User: What chemical problem does this site on the acyl-coenzyme A thioesterase THEM4 pose for a 76-residue minibinder?

Target sequence: MRYKVCGKQYRNDKCLVCGFDNPLSLGMDFWQLENGELAAYCICREYHQSYPGRTHGGVISALLDEVIGRAICITEPTCWGVTVELNVKFKQPVPLEEKLLIVGRITRNRSRMFEGSGEIYDGNGNVLATASGNYMKLPADKIVHTDDPEGPVNAMNWRLVDETPAPEYIELPY

Starting binder sequence: SVPAANLSDDELMARADALLQILAQQQAKPEKPSKQAVDELDEALKEAAKRKLNKSKLFLYRMISQSYENMKRFQQ

Predicted structure:
């Protein structure tokens, strides 16, 4: 099913997944879709391996955690999520050097908490890993402690990184 | 409704955040955004820009402003 991209999420500078100024980061962009879900593309490199040809389970977990935790921002743009619990199922090996599709969504939205789910797909639409999680909603000044007089947005350099043009559509395997 | 200039900083930012959430939820629907919600958010942000907000309110203002500009970029 093909869905129109209707938003691009902001990134910080040092995040392991989305960081735009971190040589260890996957440097990912997150795309808001017209069906209310969040999508990203990723290619894992040999430095992300657990074994040759396989992406480390911790990296897989970080991808899923990021996409699910960010999904709240689609409808609550000023809300950040802090992970309380993440359950990951590793169904098939996640290959290195191949384009992956990572998708996330909110499954239950409460006043102070939310639940979400996500998947990683290969280029053929096969599901490689799945996750579900529980997240606490917190204002950023409860998450980020900083001496910066302009607050946590400035301290983590939270911005729209405009270097990658938005795809018009993203194909979901479901 | 109470004019934005008459709201406390807390009330002003709560209004702006609620209006932003309304617009964010409308973005996933075929309907156009409420003109009243757009006008009220514009008024609230214009008023907030005049104030010397404390650190937490300044952060909230920046998040609201950035999210609002992002929505406008994807509306054609």
């Amino acid at each position: 099913m093909r869905y129109k991209v209707c938003g691009k999420q902001y990134r910080n500078d040092k995040c392991l997944v989305c960081g735009f100024d971190n040589p260890l980061s996957l440097g990912m962009d997150f795309w808001q879709l017209e069906n209310g879900e969040l999508a990203a593309y990723c290619i894992c490199r040999e430095y992300h391996q657990s074994y040759p040809g396989r992406t480390h389970g911790g990296v897989i977990s970080a991808l899923l955690d990021e996409v699910i935790g960010r999904a709240i921002c689609i409808t609550e743009p000023t809300c950040w999520g802090v992970t309380v619990e993440l359950n990951v199922k590793f169904k098939q090996p996640v290959p290195l050097e191949e384009k992956l599709l990572i998708v996330g969504r909110i499954t239950r939205n409460r006043s102070r908490m939310f639940e979400g789910s996500g998947e990683i797909y290969d280029g053929n639409g096969n599901v490689l890993a799945t996750a579900s999680g529980n997240y606490m909603k917190l204002p950023a000044d409860k998450i980020v402690h900083t001496d910066d007089p302009e607050g946590p947005v400035n301290a983590m350099n939270w911005r729209l990184v405009d270097e990658t043009p938005a795809p018009e559509y993203i194909e979901l395997p479901y | 409704s109470v004019p934005a200039a008459n709201l406390s900083d807390d009330e002003l930012m709560a209004r702006a955040d609620a209006l932003l959430q309304i617009l964010a939820q409308q973005q996933a629907k075929p309907e156009k955004p409420s003109k009243q919600a757009v006008d009220e958010l514009d008024e609230a942000l214009k008023e907030a820009a005049k104030r010397k907000l404390n650190k937490s309110k300044l952060f909230l203002y920046r998040m609201i402003s950035q999210s609002y500009e992002n929505m406008k970029r994807f509306q054609q």

Expert: The site is largely loops, where prolines, threonines and aromatic rings lie among acidic side chains and exposed backbone. A binder has to cover the nonpolar patches while giving buried polar groups a replacement for water, and this design approaches them with its first and third helices. All structures and effects here are computational: a prediction, not an assay, decides each outcome. Each round is compared with the reference, the best design so far.

User: What does M63L, in the binder's helix 3, do?

Expert: Predicted affinity falls sharply. Methionine lies against the target's T78, W80 and V153, while the leucine variant has no reliable binding pose. Leucine is also hydrophobic, but shorter and branched, so this patch probably needs methionine's reach and flexibility.

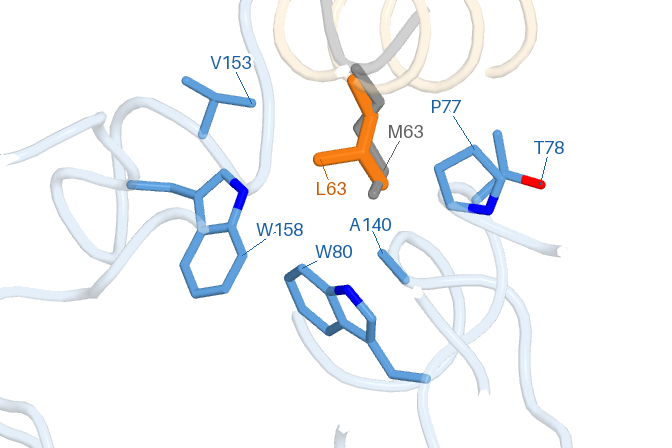
M63L near target T78, W80 and V153, with the old side chain gray, the new one orange and target residues blue. Throughout, dashed lines are the polar contacts of just the one model drawn; the text follows the consensus of the predictions, so the two can differ.

User: And the same exchange further along that helix, M71L?

Expert: It is computed to be strongly unfavorable. M71 only grazes the target's P77, yet with leucine the complex cannot be placed with confidence. So faint a contact doesn't explain the loss.

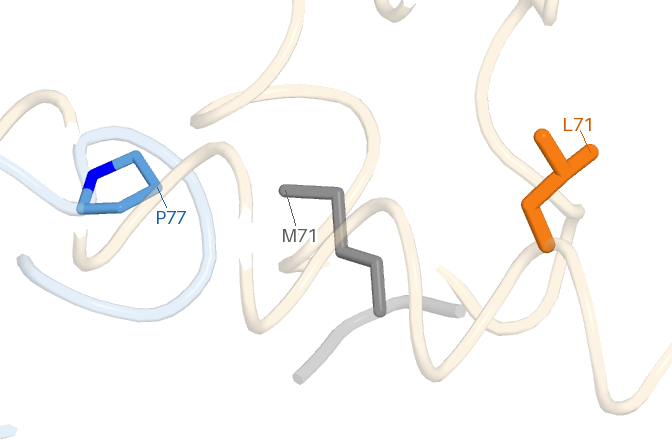
M71L overlaid on the earlier design's pose, beside target P77.

User: How does N70D, also in helix 3, fare?

Expert: Predicted affinity drops steeply, and no dependable pose remains. N70 hydrogen-bonds to the backbone of the target's K8 and rests on Y10. Aspartate has nearly the same shape but is charged and lacks the amide's donor group, so it plausibly cannot make that bond.

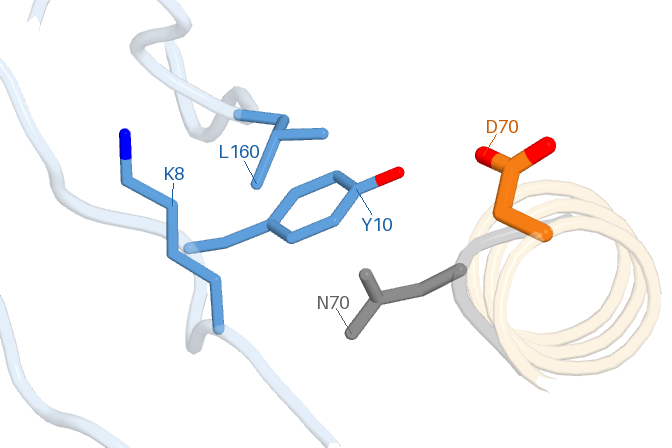
N70D overlaid on the earlier design's pose, with target K8, Y10 and L160.

User: What about R73M, near that helix's end?

Expert: This change is computed to be highly unfavorable. Arginine lies along the target's L160 and forms a salt bridge with D162; the variant's placement is uncertain. Methionine can mimic arginine's nonpolar stem but not its charged tip, which suggests the charge matters.

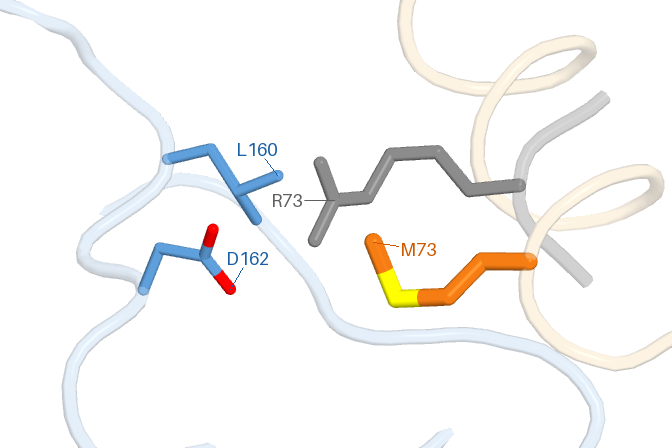
R73M with target L160 and D162.

User: Suppose L20I in helix 1 comes with F74P in helix 3.

Expert: Together they bring a large fall in predicted affinity, with no convincing pose. L20 sits on the target's P77, and the F74 ring covers C6, G7, K8 and A166. Proline removes that ring and may distort the helix, while isoleucine branches closer to the backbone than leucine. Either could be responsible.

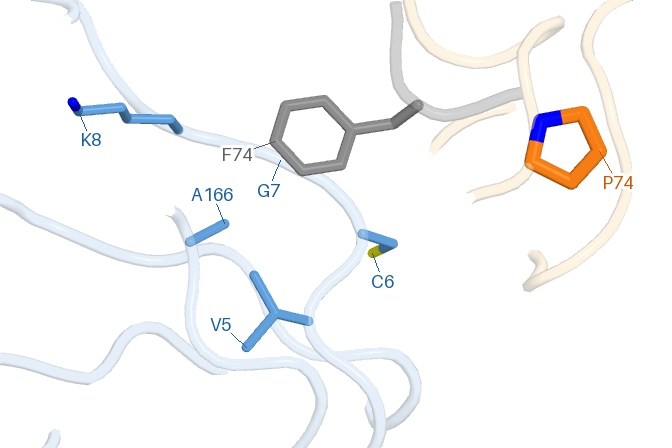
F74P overlaid on the earlier design's pose, with target C6, G7, K8 and A166.

User: What happens with L58K, in helix 3?

Expert: Predicted affinity rises, and this becomes the reference. Both side chains only brush the target's E150, though elsewhere the binder's Q27 gains packing against C6. Lysine may suit an exposed position near an acidic loop, but no salt bridge appears to confirm that.

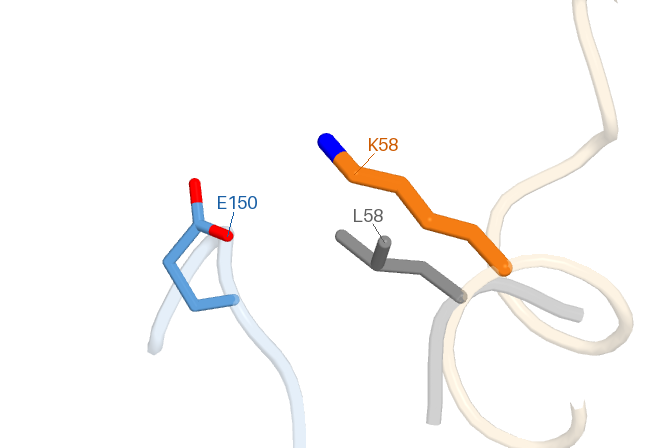
L58K beside target E150.

User: And A24K in helix 1, with P30M in the following loop?

Expert: The pair is computed to be very unfavorable and leaves no trustworthy pose. A24 nestles against the target's T75 and P77, and P30 touches E34. A long, charged lysine may be hard to accommodate where a methyl group sat, but the changes cannot be separated.

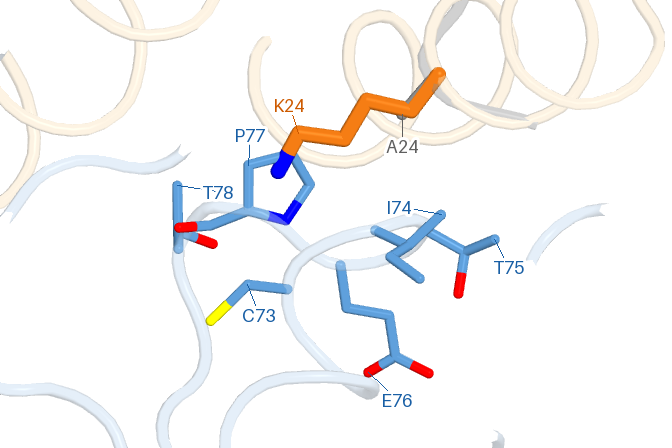
A24K overlaid on the earlier design's pose, with target T75, E76 and P77.

User: What does I64H, in helix 3, do?

Expert: Predicted affinity falls a long way, and the binder's placement becomes uncertain. I64 hardly reaches the target's T78, so direct contact explains little. A polar ring might disturb the binder's own packing.

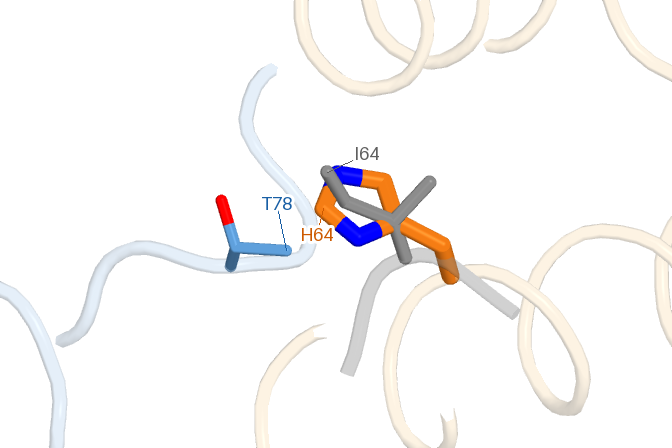
I64H beside target T78.

User: How about histidine in helix 1, L20H?

Expert: It is computed to be strongly unfavorable. Leucine's contact with the target's P77 gives way to a complex with no reliable arrangement. Proline's nonpolar ring offers histidine no side-chain hydrogen bond, so leucine is probably the better match.

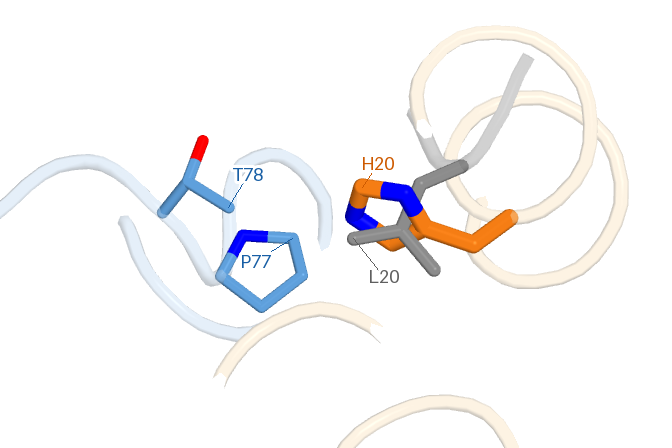
L20H with target P77 and T78.

User: What comes of F59I, in helix 3?

Expert: This is computed to be favorable and joins L58K in the reference. Phenylalanine rests only on the target's P152 in the preceding reference, whereas isoleucine meets D141, P152, V153 and M156. The smaller, branched group seems to fit this uneven surface better than a flat ring.

Elsewhere, the binder's Q27 gains a hydrogen bond to target Q32, its A28 meets E34 and its M63 reaches M156, while its S67 leaves P77.

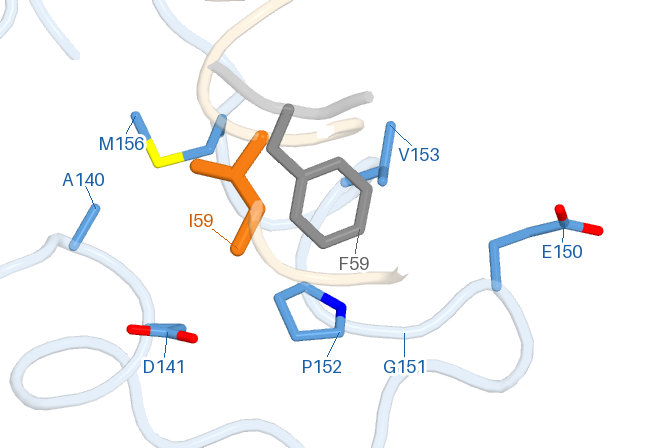
F59I with target D141, P152, V153 and M156.

User: And P30G in the loop together with Q66N in helix 3?

Expert: Predicted affinity rises, so both are carried forward. P30 has no persistent target contact by now, and glycine only skims the target's E34. N66 keeps glutamine's packing and backbone hydrogen bond with target Y10, but gives up a bond to the W158 backbone.

The binder's A28 now forms a backbone-to-backbone hydrogen bond with target G36, its I59 meets G151 and its M63 meets V153. The Q32, E34 and M156 contacts just gained by binder Q27, A28 and M63 disappear. Glycine's flexibility may let helix 1 settle differently, but neither change can take the credit alone.

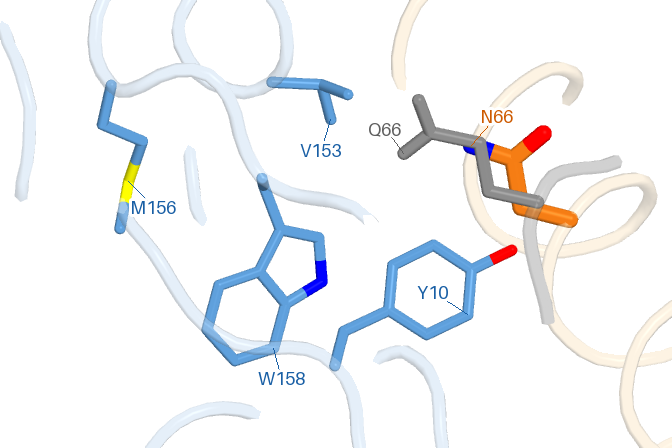
Q66N with target Y10, V153, M156 and W158.

User: What does A24L, in helix 1, do by itself?

Expert: It lowers predicted affinity greatly, and no well-defined pose emerges. Alanine fits against the target's T75 and P77. Leucine is nonpolar too, so its extra bulk is the likely difficulty where the helix comes this close.

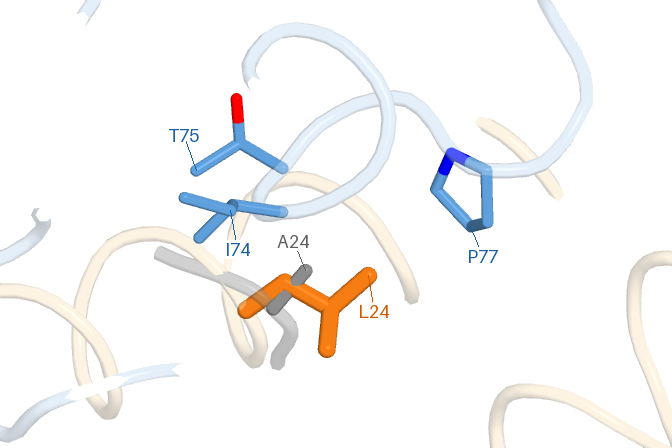
A24L with target I74, T75 and P77.

User: Back in the loop, what about G30W?

Expert: The change is computed to be unfavorable. Tryptophan packs against the target's K4 and C6 where glycine barely reaches E34, and the binder's R73 gains contact with L160. These additions don't account for the decline; lost loop flexibility may outweigh them.

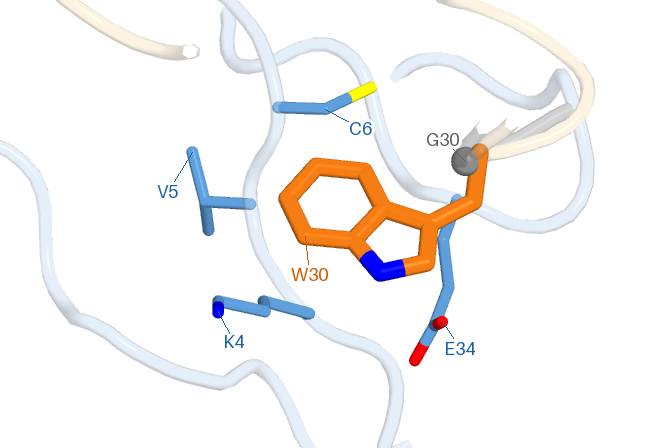
G30W with target K4, C6 and E34.

User: How do L20F in helix 1 and K55I in helix 3 fare together?

Expert: Predicted affinity plunges, leaving no credible pose. L20 rests on the target's P77, while K55 lightly touches T146, D148, P149 and G151. Phenylalanine could fit poorly against the proline, or isoleucine could remove a useful charge near the acidic loop. The pair leaves that open.

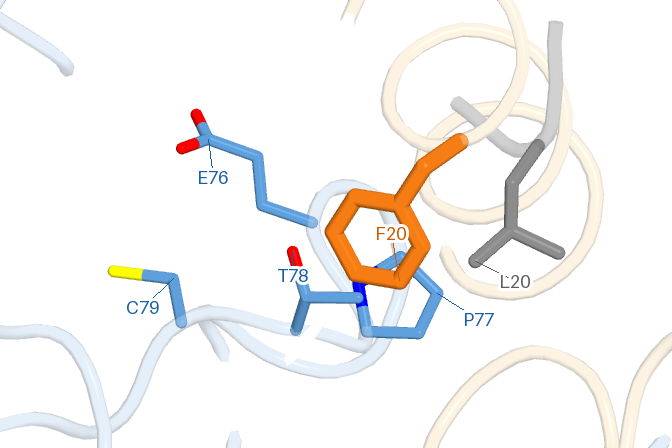
L20F overlaid on the earlier design's pose, with target E76, P77 and T78.

User: And I64S, in helix 3?

Expert: That is computed to be heavily unfavorable, with the binder's position unresolved. Isoleucine's contact with the target's T78 is still marginal. Since small serine and larger histidine both cost so much, a hydrophobic residue here may support the binder's fold.

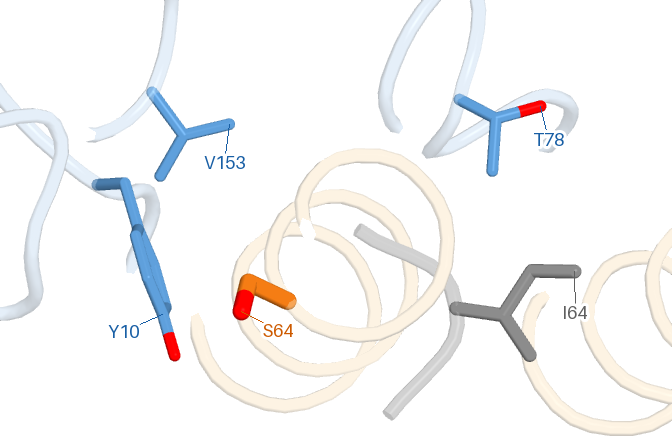
I64S overlaid on the earlier design's pose, with target Y10, T78 and V153.

User: What about L20R/K29Y, both in helix 1?

Expert: Predicted affinity falls. Arginine still packs on the target's P77, perhaps through its nonpolar stem, and tyrosine meets N35 and G36 where lysine only grazes E34. However, the binder loses D17's packing on target T78, S56's hydrogen bond to D141 and I59's contact with G151. Both helices may sit less well, though which change causes this is unclear.

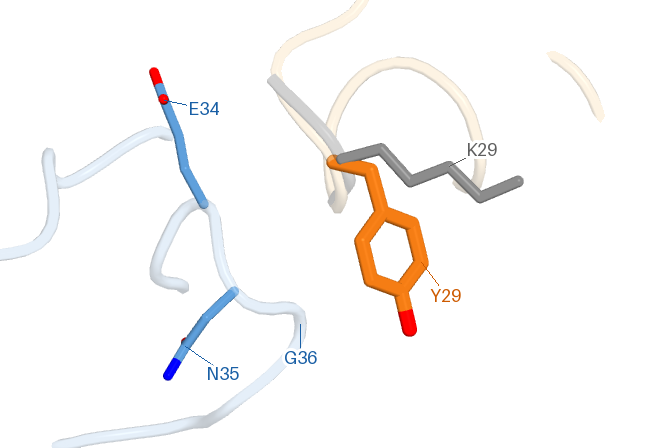
K29Y with target E34, N35 and G36.

User: What does L60S, in helix 3, do?

Expert: It is computed to be unfavorable. Leucine leans on the target's T78, while serine makes no lasting contact. Binder S56 loses its bond to D141 and binder I59 its contact with G151, although binder R73 gains packing on L160. Leucine's bulk probably helps seat this part of the helix.

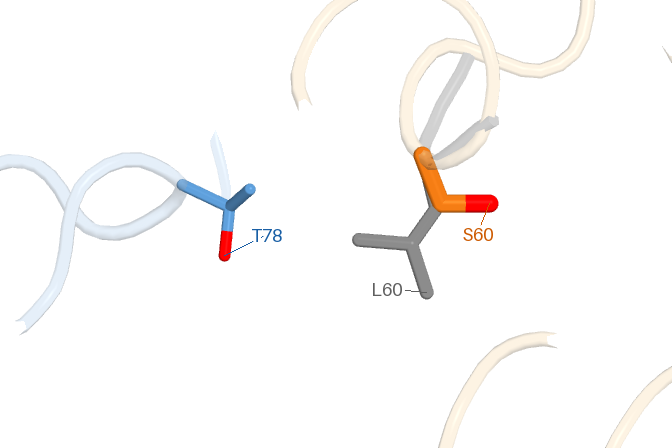
L60S beside target T78.

User: And A24L in helix 1 combined with R73H in helix 3?

Expert: Predicted affinity falls markedly. Here leucine does find a pose, adding the target's I74 to alanine's T75 and P77, and binder I64 gains packing on T78. Histidine loses even arginine's now faint contacts with target L160 and D162. A24L is already costly alone, so histidine's share is unknown, and leucine may gain contact at the expense of fit.

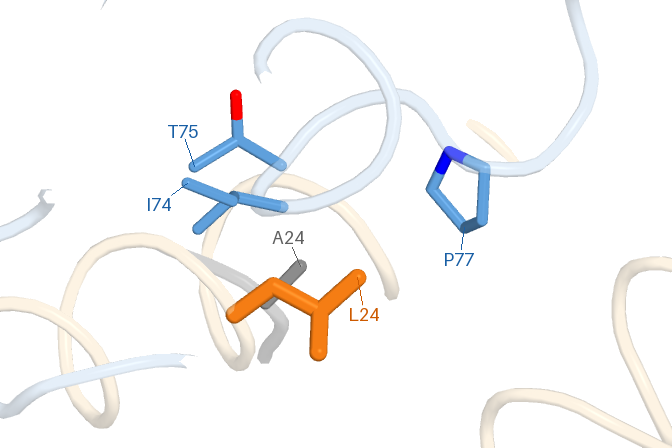
A24L with target I74, T75 and P77.

User: Which design comes out best overall?

Expert: The one carrying P30G/L58K/F59I/Q66N. Its predicted affinity is far above that of the start, and its interface is modelled with confidence, though real binding remains unknown.

Final binder sequence: SVPAANLSDDELMARADALLQILAQQQAKGEKPSKQAVDELDEALKEAAKRKLNKSKKILYRMISNSYENMKRFQQ

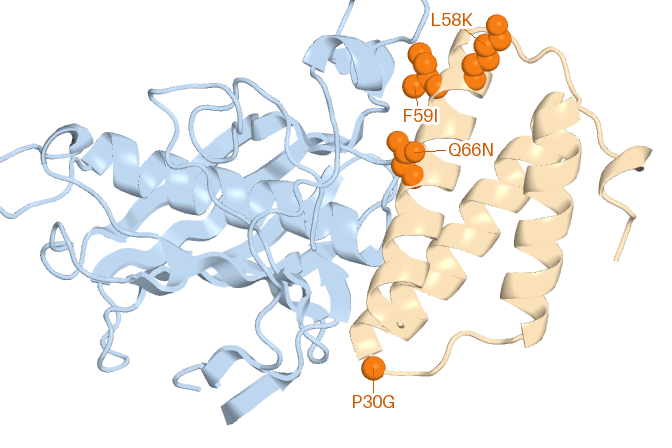
The whole final complex, with the target pale blue, the binder pale orange and side chains that differ from the start as orange spheres.

User: So what does this target want from a binder?

Expert: The predictions favor a close nonpolar fit around the target's T75, P77 and T78, supplied by the binder's small A24 and its leucines at 20 and 60. They favor flexible M63 reaching target T78, W80 and V153, and branched I59 against D141, G151 and P152.

Along the target's stretch from V5 to Y10, the preferred design places the neutral amide of N70 on the K8 backbone, N66 on Y10 and the F74 ring over C6 to K8, although the last two are not tested alone. Binder D17 and S56 add hydrogen bonds to target T78 and D141, and binder Q27 and A28 bond to the backbone at C6 and G36.

At the margins, the predictions favor K58 and R73 near the target's acidic residues, glycine over tryptophan at binder position 30, and keeping I64 and M71 despite their sparse contacts. They argue against bulk at 24, polar replacements at 20, 60 and 64, an acid at 70 and leucine at 63 or 71. Added contact alone is no sign of higher predicted affinity.